# Shaping a minibinder for a helix-turn-helix protein

How can a small protein grip a surface where oily side chains lie among charges and exposed loop backbone? Covering the oily parts is favorable, but polar groups that lose their water need new partners. Our target, a helix-turn-helix protein from Burkholderiales, poses this problem.

Target sequence: MLLNFTITPTRLIDLAKYKSGMELQEMAQELGYDKTRITKLKNGKCALTPTEVKYYADKAGLPFEQTICELELWKNPAAAKVWGVELSAANP

Starting binder, 90 residues: SMLRKEAEKLIDALEQNIPMIKVIIAEDKKNGVDTKDAKKLLKAYKKLLKNLKADAKNITKKQLKAYIKDAEKLNKKLAKISRASAAANA

Co-folded model of the target and the binder:
């Protein structure tokens, strides 16, 4: 009974914070970077790496592979037409 | 009982969705996006949870089916609000 939850960098990070009970500074410390990078990620100033996606998805209780695909579709809106439409058309 | 265990699984699933709705509301507030529908949905989830928790101990099969159906309706609304909010905050 999982929801279709539109994944954005801001939502992924905030959901990870909410579900883990960790503060942003604590998560930054585990990842080895300062809180400024998290702010930049949430503001769209930089992109999540696959390692960061894995980290936050695990904290949020989300499947990594689906999460990374959803974020790529969000990051590249033009690709969303190609990936979403072509993948749907190829399904039996 | 088997029915009670199924009700507890549904409770857990609904509770997982509460943080997702709260994240959407917080994002919408920060960006000046209307939060009325999301707040209404949060209240509906909380009410369904409250009622289900109250019924879970002695839940009947008929009650459980009704709760599952109601939960599915709320989940569909969440998916719609989630997509609309993401587009508005983009």
């Amino acid at each position: 009974m999982l929801l279709n939850f539109t994944i954005t960098p801001t939502r992924l990070i905030d959901l990870a914070k909410y579900k883990s009970g960790m503060e942003l500074q604590e998560m930054a410390q585990e990842l080895g970077y300062d809180k400024t990078r998290i702010t930049k990620l949430k503001n769209g100033k930089c992109a999540l790496t696959p390692t960061e996606v894995k980290y936050y998805a695990d904290k949020a209780g989300l499947p990594f592979e689906q999460t990374i695909c959803e974020l790529e579709l969000w990051k590249n809106p033009a690709a969303a037409k190609v990936w979403g439409v072509e993948l749907s058309a190829a399904n039996p | 009982s088997m029915l009670r265990k199924e009700a507890e699984k549904l409770i857990d699933a609904l509770e997982q969705n509460i943080p997702m709705i709260k994240v959407i509301i917080a994002e919408d507030k920060k960006n000046g996006v209307d939060t009325k529908d999301a707040k209404k949905l949060l209240k509906a989830y909380k009410k369904l949870l409250k009622n289900l928790k109250a019924d879970a101990k002695n839940i009947t099969k008929k009650q459980l089916k009704a709760y599952i159906k109601d939960a599915e309706k709320l989940n569909k609304k969440l998916a719609k609000i989630s997509r609309a909010s993401a587009a508005a905050n983009a």

Every structure and verdict here is a prediction model's reading of the interface, and none comes from an experiment. Each variant mutates the working design, the best binder so far. We begin with one that the model cannot place confidently on the target.

## 1. Positions 19 and 20

What happens if we change Pro19 to Glu and Met20 to Tyr, both in the binder's first helix and without reliable contacts? The variant comes out behind in the prediction. Its placement is also uncertain, so contacts offer no explanation.

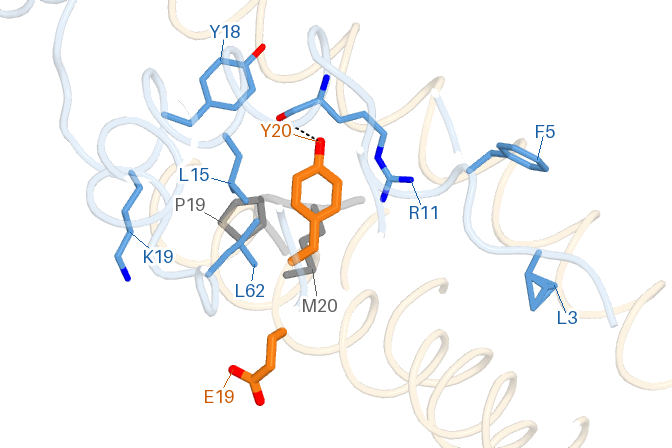
Pro19 to Glu and Met20 to Tyr near target Phe5, Leu15 and Tyr18, with old side chains gray, new ones orange and target residues blue. Throughout, dashed lines are the polar contacts of just the one model drawn; a bond that most other predictions lack is treated as absent in the text.

## 2. Position 20

What about Met20 to Gln alone, a polar side chain of similar length? It scores about level with the start, still without a dependable pose, and is set aside.

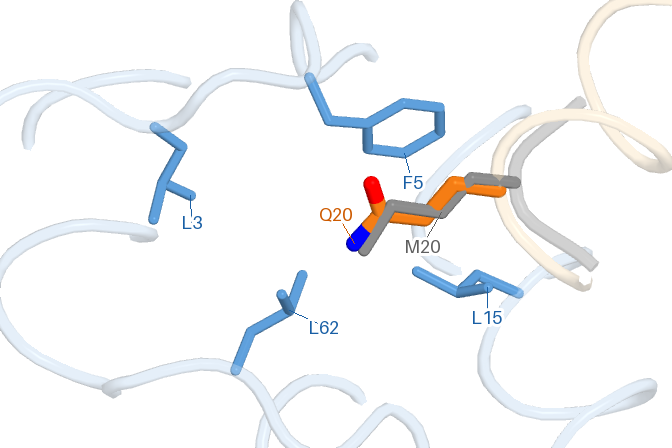
Met20 to Gln near target Phe5, Leu15 and Leu62.

## 3. Positions 10 and 19

Still without known contacts, what do Leu10 to Arg and Pro19 to Met do in the first helix? The modelled interface improves greatly, and this becomes the working design. Met19 rests against the target's Leu15, Tyr18 and Lys19, while Arg10 finds no consistent partner. Replacing proline may steady the helix while adding a nonpolar contact, though the two mutations' effects cannot be separated.

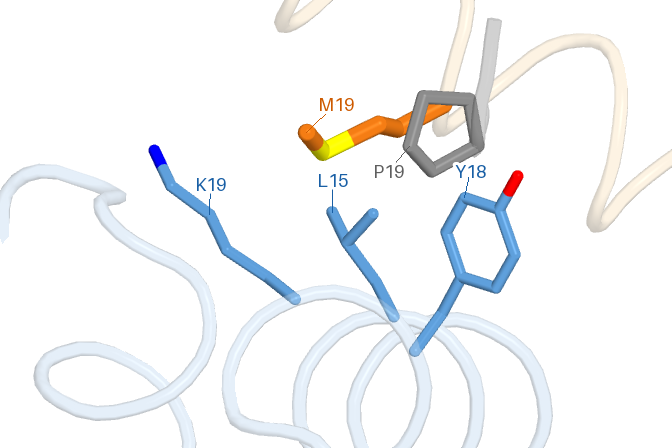
Pro19 to Met beside target Leu15, Tyr18 and Lys19.

## 4. Positions 16 and 20

In the first helix, Gln16 hydrogen-bonds to the target's Lys19 and Ala60 backbone and touches its Leu62; Met20 meets target Phe5 and Arg11. What follows from Gln16 to Phe with Met20 to Phe? The variant is expected to be a weaker binder. Both rings find nonpolar partners, including target Phe5, but Gln16's hydrogen bonds vanish, as does Ala79's backbone bond to target Asn4. The added packing apparently cannot repay these losses.

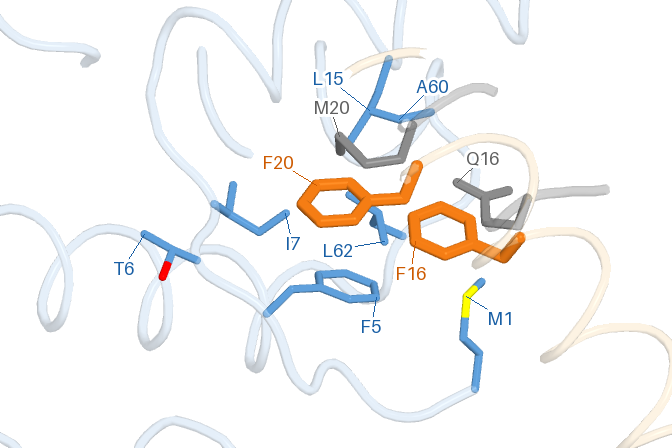
Gln16 to Phe and Met20 to Phe near target Phe5, Leu15 and Leu62.

## 5. Positions 16 and 22

Suppose we change that hydrogen-bonding Gln16 to His, and Lys22, which has no regular target contact, to Phe? The prediction falls far behind and loses its confident pose. Histidine may not reproduce glutamine's bonding geometry, but Phe22 could also be responsible.

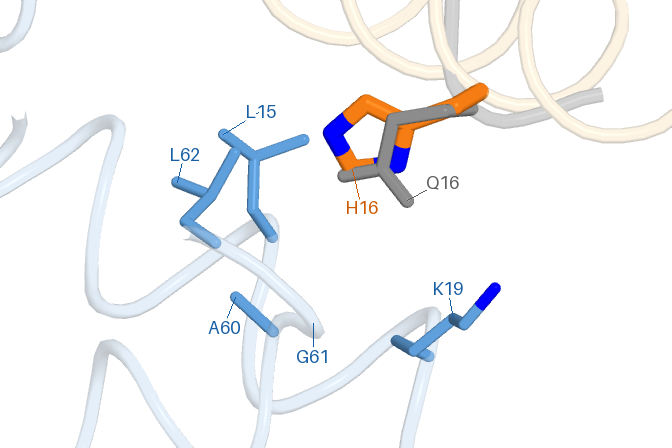
Gln16 to His near target Lys19, Ala60 and Leu62.

## 6. Positions 16 and 23

Val23, in the first helix, touches the target's Arg11, Asp14 and Leu15. How does Val23 to Ile fare alongside Gln16 to Phe? The pair scores below the working design. Ile23 trades target Arg11 for Tyr18, and Phe16 lies against target Phe5, Leu15 and Leu62. Glutamine's missing hydrogen bonds are again a plausible cost.

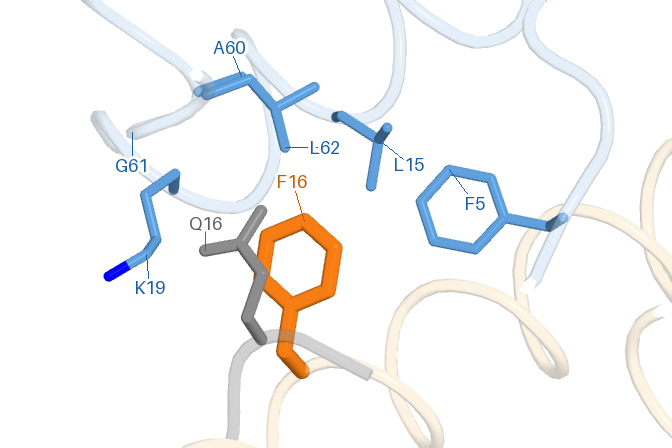
Gln16 to Phe near target Phe5, Leu15 and Leu62.

## 7. Positions 23 and 75

What if we change Val23 to His and, in the third helix, Asn75 to Ser, where the binder touches target Asn4? The modelled interface deteriorates sharply. Ser75 keeps its contact, but His23 leaves target Leu15 and hydrogen-bonds to Asp14. The binder shifts and Gln16 loses its partners, suggesting that one new bond cannot make up for a displaced helix.

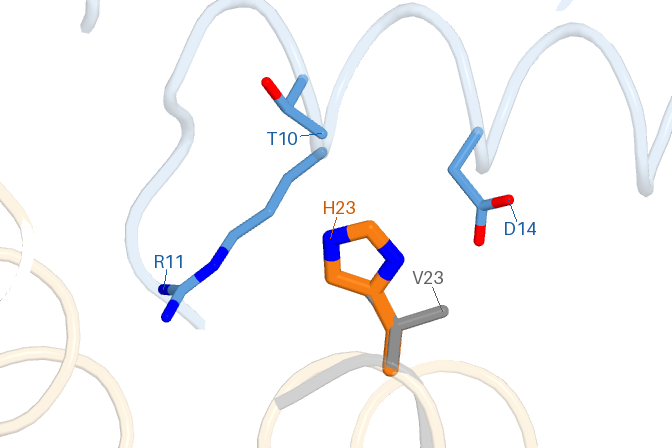
Val23 to His in superposed structures, beside target Thr10, Arg11 and Asp14.

## 8. Position 20

Met20 lies against target Phe5 and Arg11. What does Met20 to Tyr do by itself? The variant is predicted to bind much more weakly, with no reliable placement. Perhaps these surroundings cannot accommodate the ring, but there are no contacts to confirm that.

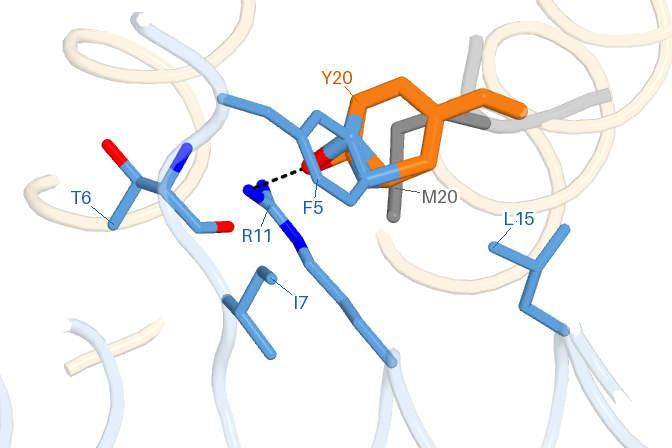
Met20 to Tyr near target Phe5, Thr6 and Arg11.

## 9. Positions 27 and 75

Glu27, in the first helix, forms a salt bridge with target Arg11, and Asn75 touches target Asn4. Where do Glu27 to Leu and Asn75 to Asp take us? They score far below the working design, and the pose becomes uncertain. Leucine cannot pair with arginine's charge, a likely cost, although Asp75 may contribute.

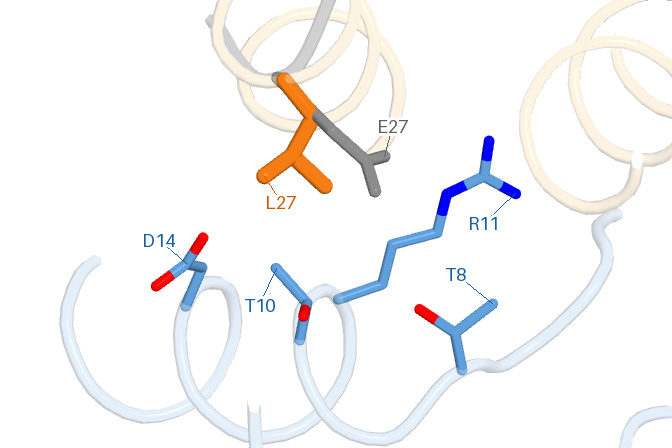
Glu27 to Leu in superposed structures, near target Arg11 and Asp14.

## 10. Position 16

Gln16 bonds to the target's Lys19 and Ala60. What does Gln16 to Tyr, a ring with a hydroxyl, offer? It comes out behind in the prediction. Tyr16 keeps the Ala60 bond and touches target Phe5, Leu15 and Leu62, but the Lys19 bond goes, and the binder's Leu78 loses Phe5. The ring may compete with existing packing.

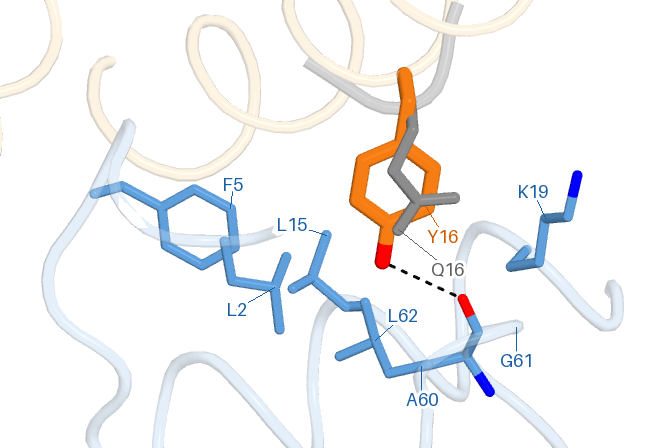
Gln16 to Tyr near target Phe5, Ala60 and Leu62.

## 11. Positions 83 and 86

In the third helix, Arg83 grazes target Thr6 and Ala86 sits against it. What comes of Arg83 to Phe and Ala86 to Phe? A weaker binder is expected. Phe83 reaches target Trp74 and Phe86 covers Thr6 and Thr8, but Gln16 loses its bond to target Lys19. Bulk here may disturb the fit elsewhere.

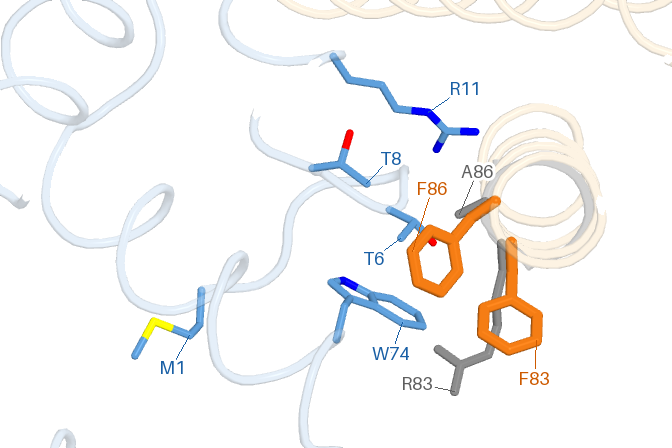
Arg83 to Phe and Ala86 to Phe near target Thr6, Thr8 and Trp74.

## 12. Positions 17 and 24

In the first helix, Asn17 brushes target Asn4 and Phe5, while Ile24 touches target Arg11. How about Asn17 to Asp with Ile24 to Leu? The modelled interface improves, and both mutations are carried forward. Asp17 has no steady partner, while Leu24 reaches both Arg11 and Phe5. Ala79 gains packing with target Asn4, and Arg83 engages target Leu87 and Ser88, although Gln16 loses its Lys19 bond. The helices may sit better overall, but neither mutation can claim sole credit.

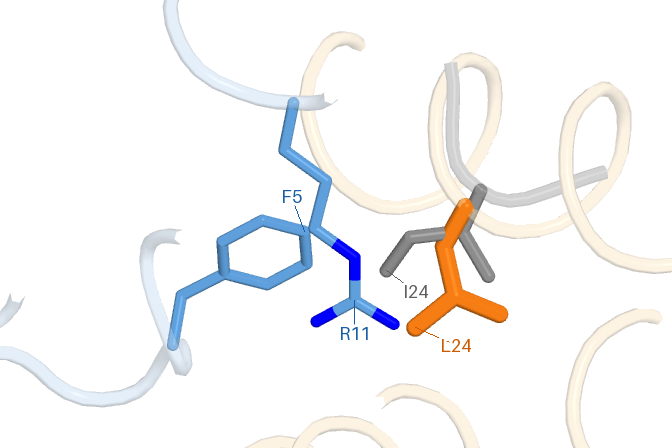
Ile24 to Leu beside target Phe5 and Arg11.

## 13. Positions 16 and 20

Gln16 now bonds to target Ala60, and Met20 contacts target Phe5 and Leu15. What do Gln16 to Gly and Met20 to Gly produce? The variant scores far lower and cannot be placed confidently. Glycine removes both side chains and probably loosens the helix too.

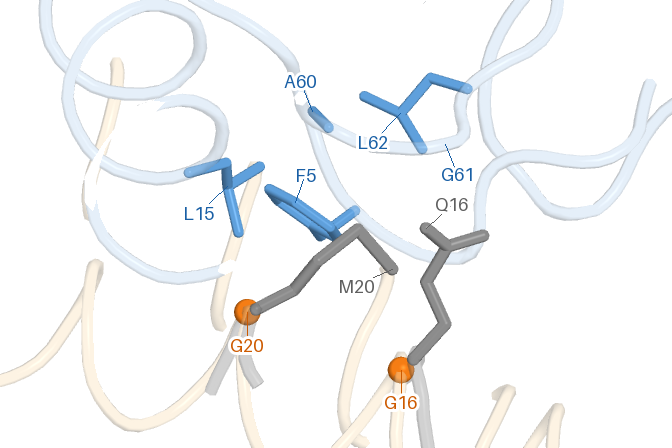
Gln16 to Gly and Met20 to Gly near target Phe5, Leu15 and Ala60.

## 14. Positions 19 and 75

Met19 touches target Leu15 and Lys19, and Asn75 touches target Asn4. What of Met19 to Ile with Asn75 to Tyr? The prediction puts this variant behind, despite new hydrogen bonds elsewhere. Tyr75 keeps its partner, while Ile19 exchanges Leu15 for Tyr18. The shorter, branched side chain may fit less well, though Tyr75 is not cleared.

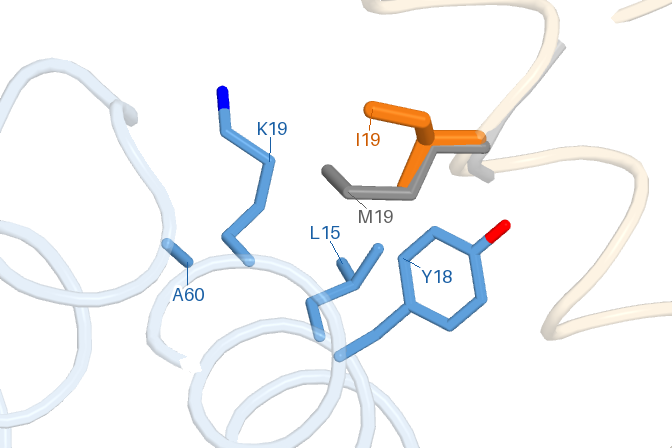
Met19 to Ile beside target Leu15, Tyr18 and Lys19.

## 15. Positions 16 and 79

Gln16 bonds to target Ala60, and the backbone of Ala79, in the third helix, bonds to that of target Asn4. What if we make Gln16 to Phe and Ala79 to Pro? The modelled interface deteriorates. Phe16 touches target Leu62 and Pro79 meets Asn4 and Ser88, but both hydrogen bonds disappear. Proline has no backbone NH and may also strain the helix.

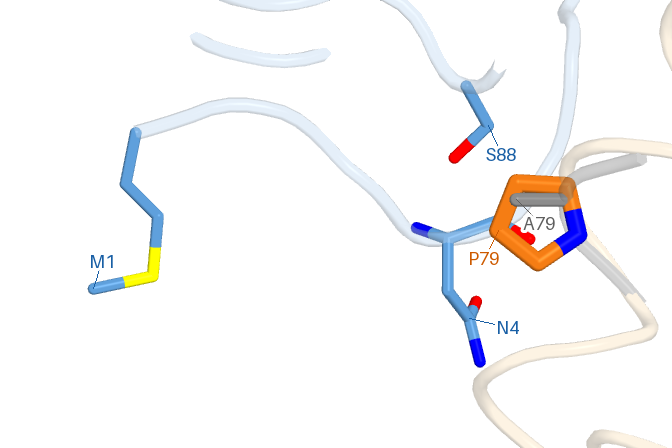
Ala79 to Pro near target Asn4 and Ser88.

## 16. Positions 75 and 78

Asn75 and Leu78 rest on the target's Asn4 and Phe5, respectively. How do Asn75 to Phe and Leu78 to Ala perform? The expected binding is much weaker, and no trustworthy pose remains. Alanine may leave Phe5 poorly covered, or the new ring may crowd the loop.

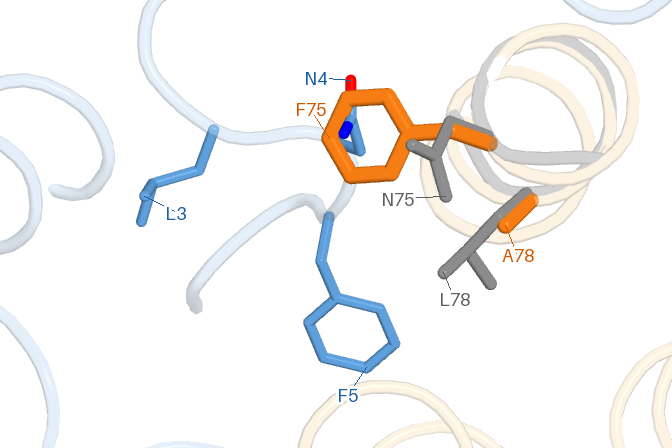
Asn75 to Phe and Leu78 to Ala in superposed structures, near target Asn4 and Phe5.

## 17. Position 23

Val23 now touches target Leu15 and Tyr18. What changes with Val23 to Phe? The prediction is essentially unmoved, so valine stays. The ring adds target Phe5, Arg11 and Asp14, but Gln16 and Arg83 lose hydrogen bonds and Met19 leaves target Leu15. Gains and losses seem to cancel.

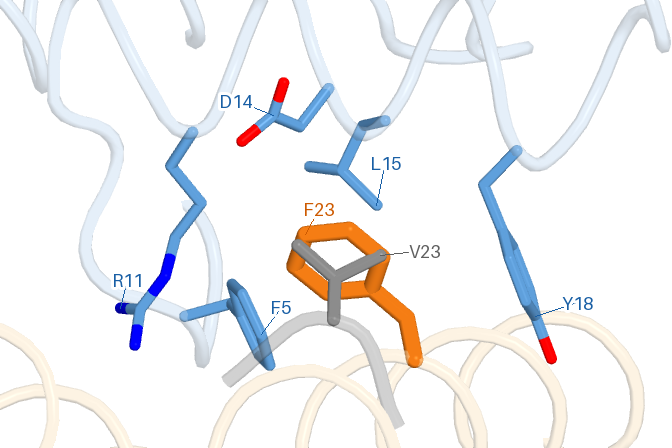
Val23 to Phe among target Phe5, Arg11, Asp14, Leu15 and Tyr18.

## 18. Positions 20 and 83

Met20 contacts target Phe5 and Leu15, and Arg83 holds target Leu87 and Ser88. What do Met20 to Phe and Arg83 to Lys bring? The variant scores below the working design. Phe20 adds target Arg11, but Lys83 merely skims Thr6, and Leu24, Ala79 and Ala86 each lose a packing contact. A looser third helix may be the cost.

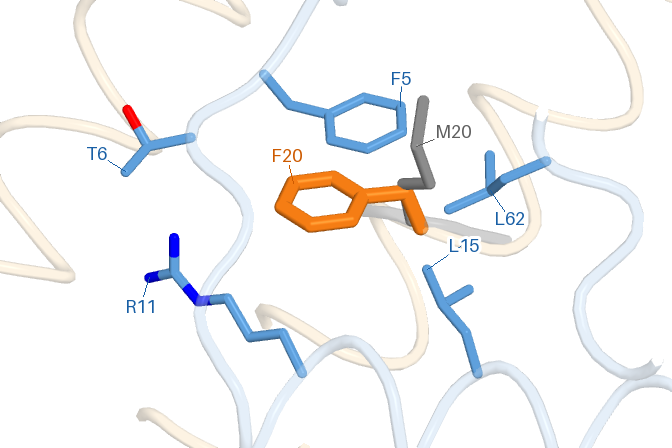
Met20 to Phe near target Phe5, Arg11 and Leu15.

## 19. Position 20

With Met20 against target Phe5 and Leu15, what does Met20 to Tyr do in the present working design? It comes out ahead in the prediction and is kept. Tyr20 retains both partners and hydrogen-bonds to the target's Arg11 and Thr6 backbone, apparently outweighing a few contacts lost elsewhere. This same mutation scored far below its parent in variant 8. Only Asp17 and Leu24 distinguish the two backgrounds, so one or both presumably let tyrosine fit.

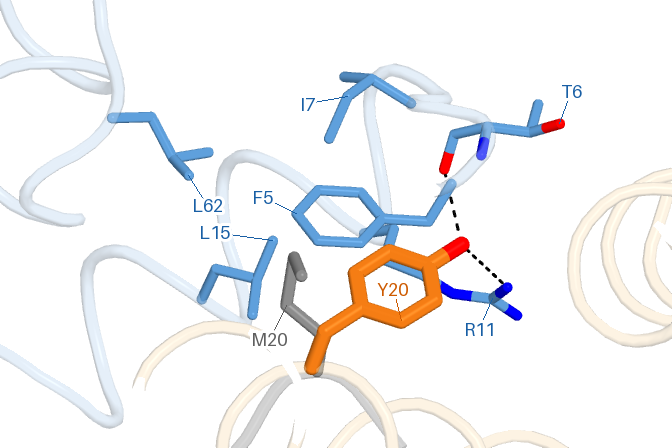
Met20 to Tyr among target Phe5, Thr6, Arg11 and Leu15.

## What this target wants

The best design overall carries Arg10, Asp17, Met19, Tyr20 and Leu24. Its modelled interface is confident and scores far above the start.

Final binder: SMLRKEAEKRIDALEQDIMYIKVLIAEDKKNGVDTKDAKKLLKAYKKLLKNLKADAKNITKKQLKAYIKDAEKLNKKLAKISRASAAANA

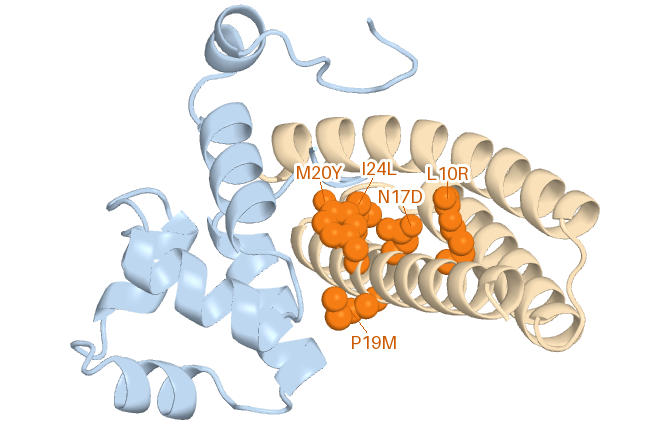
The final complex, with the target pale blue, the binder pale orange and mutated side chains as orange spheres.

The predictions favor a first helix that covers the target's Phe5, Leu15 and Tyr18 while satisfying nearby polar groups. That means flexible, nonpolar methionine at binder position 19, a hydrophobic residue at 23, and tyrosine at 20 when accompanied by Asp17 and Leu24. Compact, polar Gln16 bonds to the target's loop backbone, finally at Gly61, and acidic Glu27 pairs with target Arg11 despite lying near Asp14.

On the third helix, they favor Asn75 and Ala79 against target Asn4, nonpolar Leu78 on Phe5, and small residues beyond: Ser82 bonding to Thr6, Ser85 to Arg11, and Ala86 resting on Thr6.

They disfavor rings at 16, glycine or proline in the contacting helices, and loss of the salt bridge, though most of this evidence comes from paired mutations. Extra bulk alone is not rewarded, and a side chain's predicted value depends on its neighbors.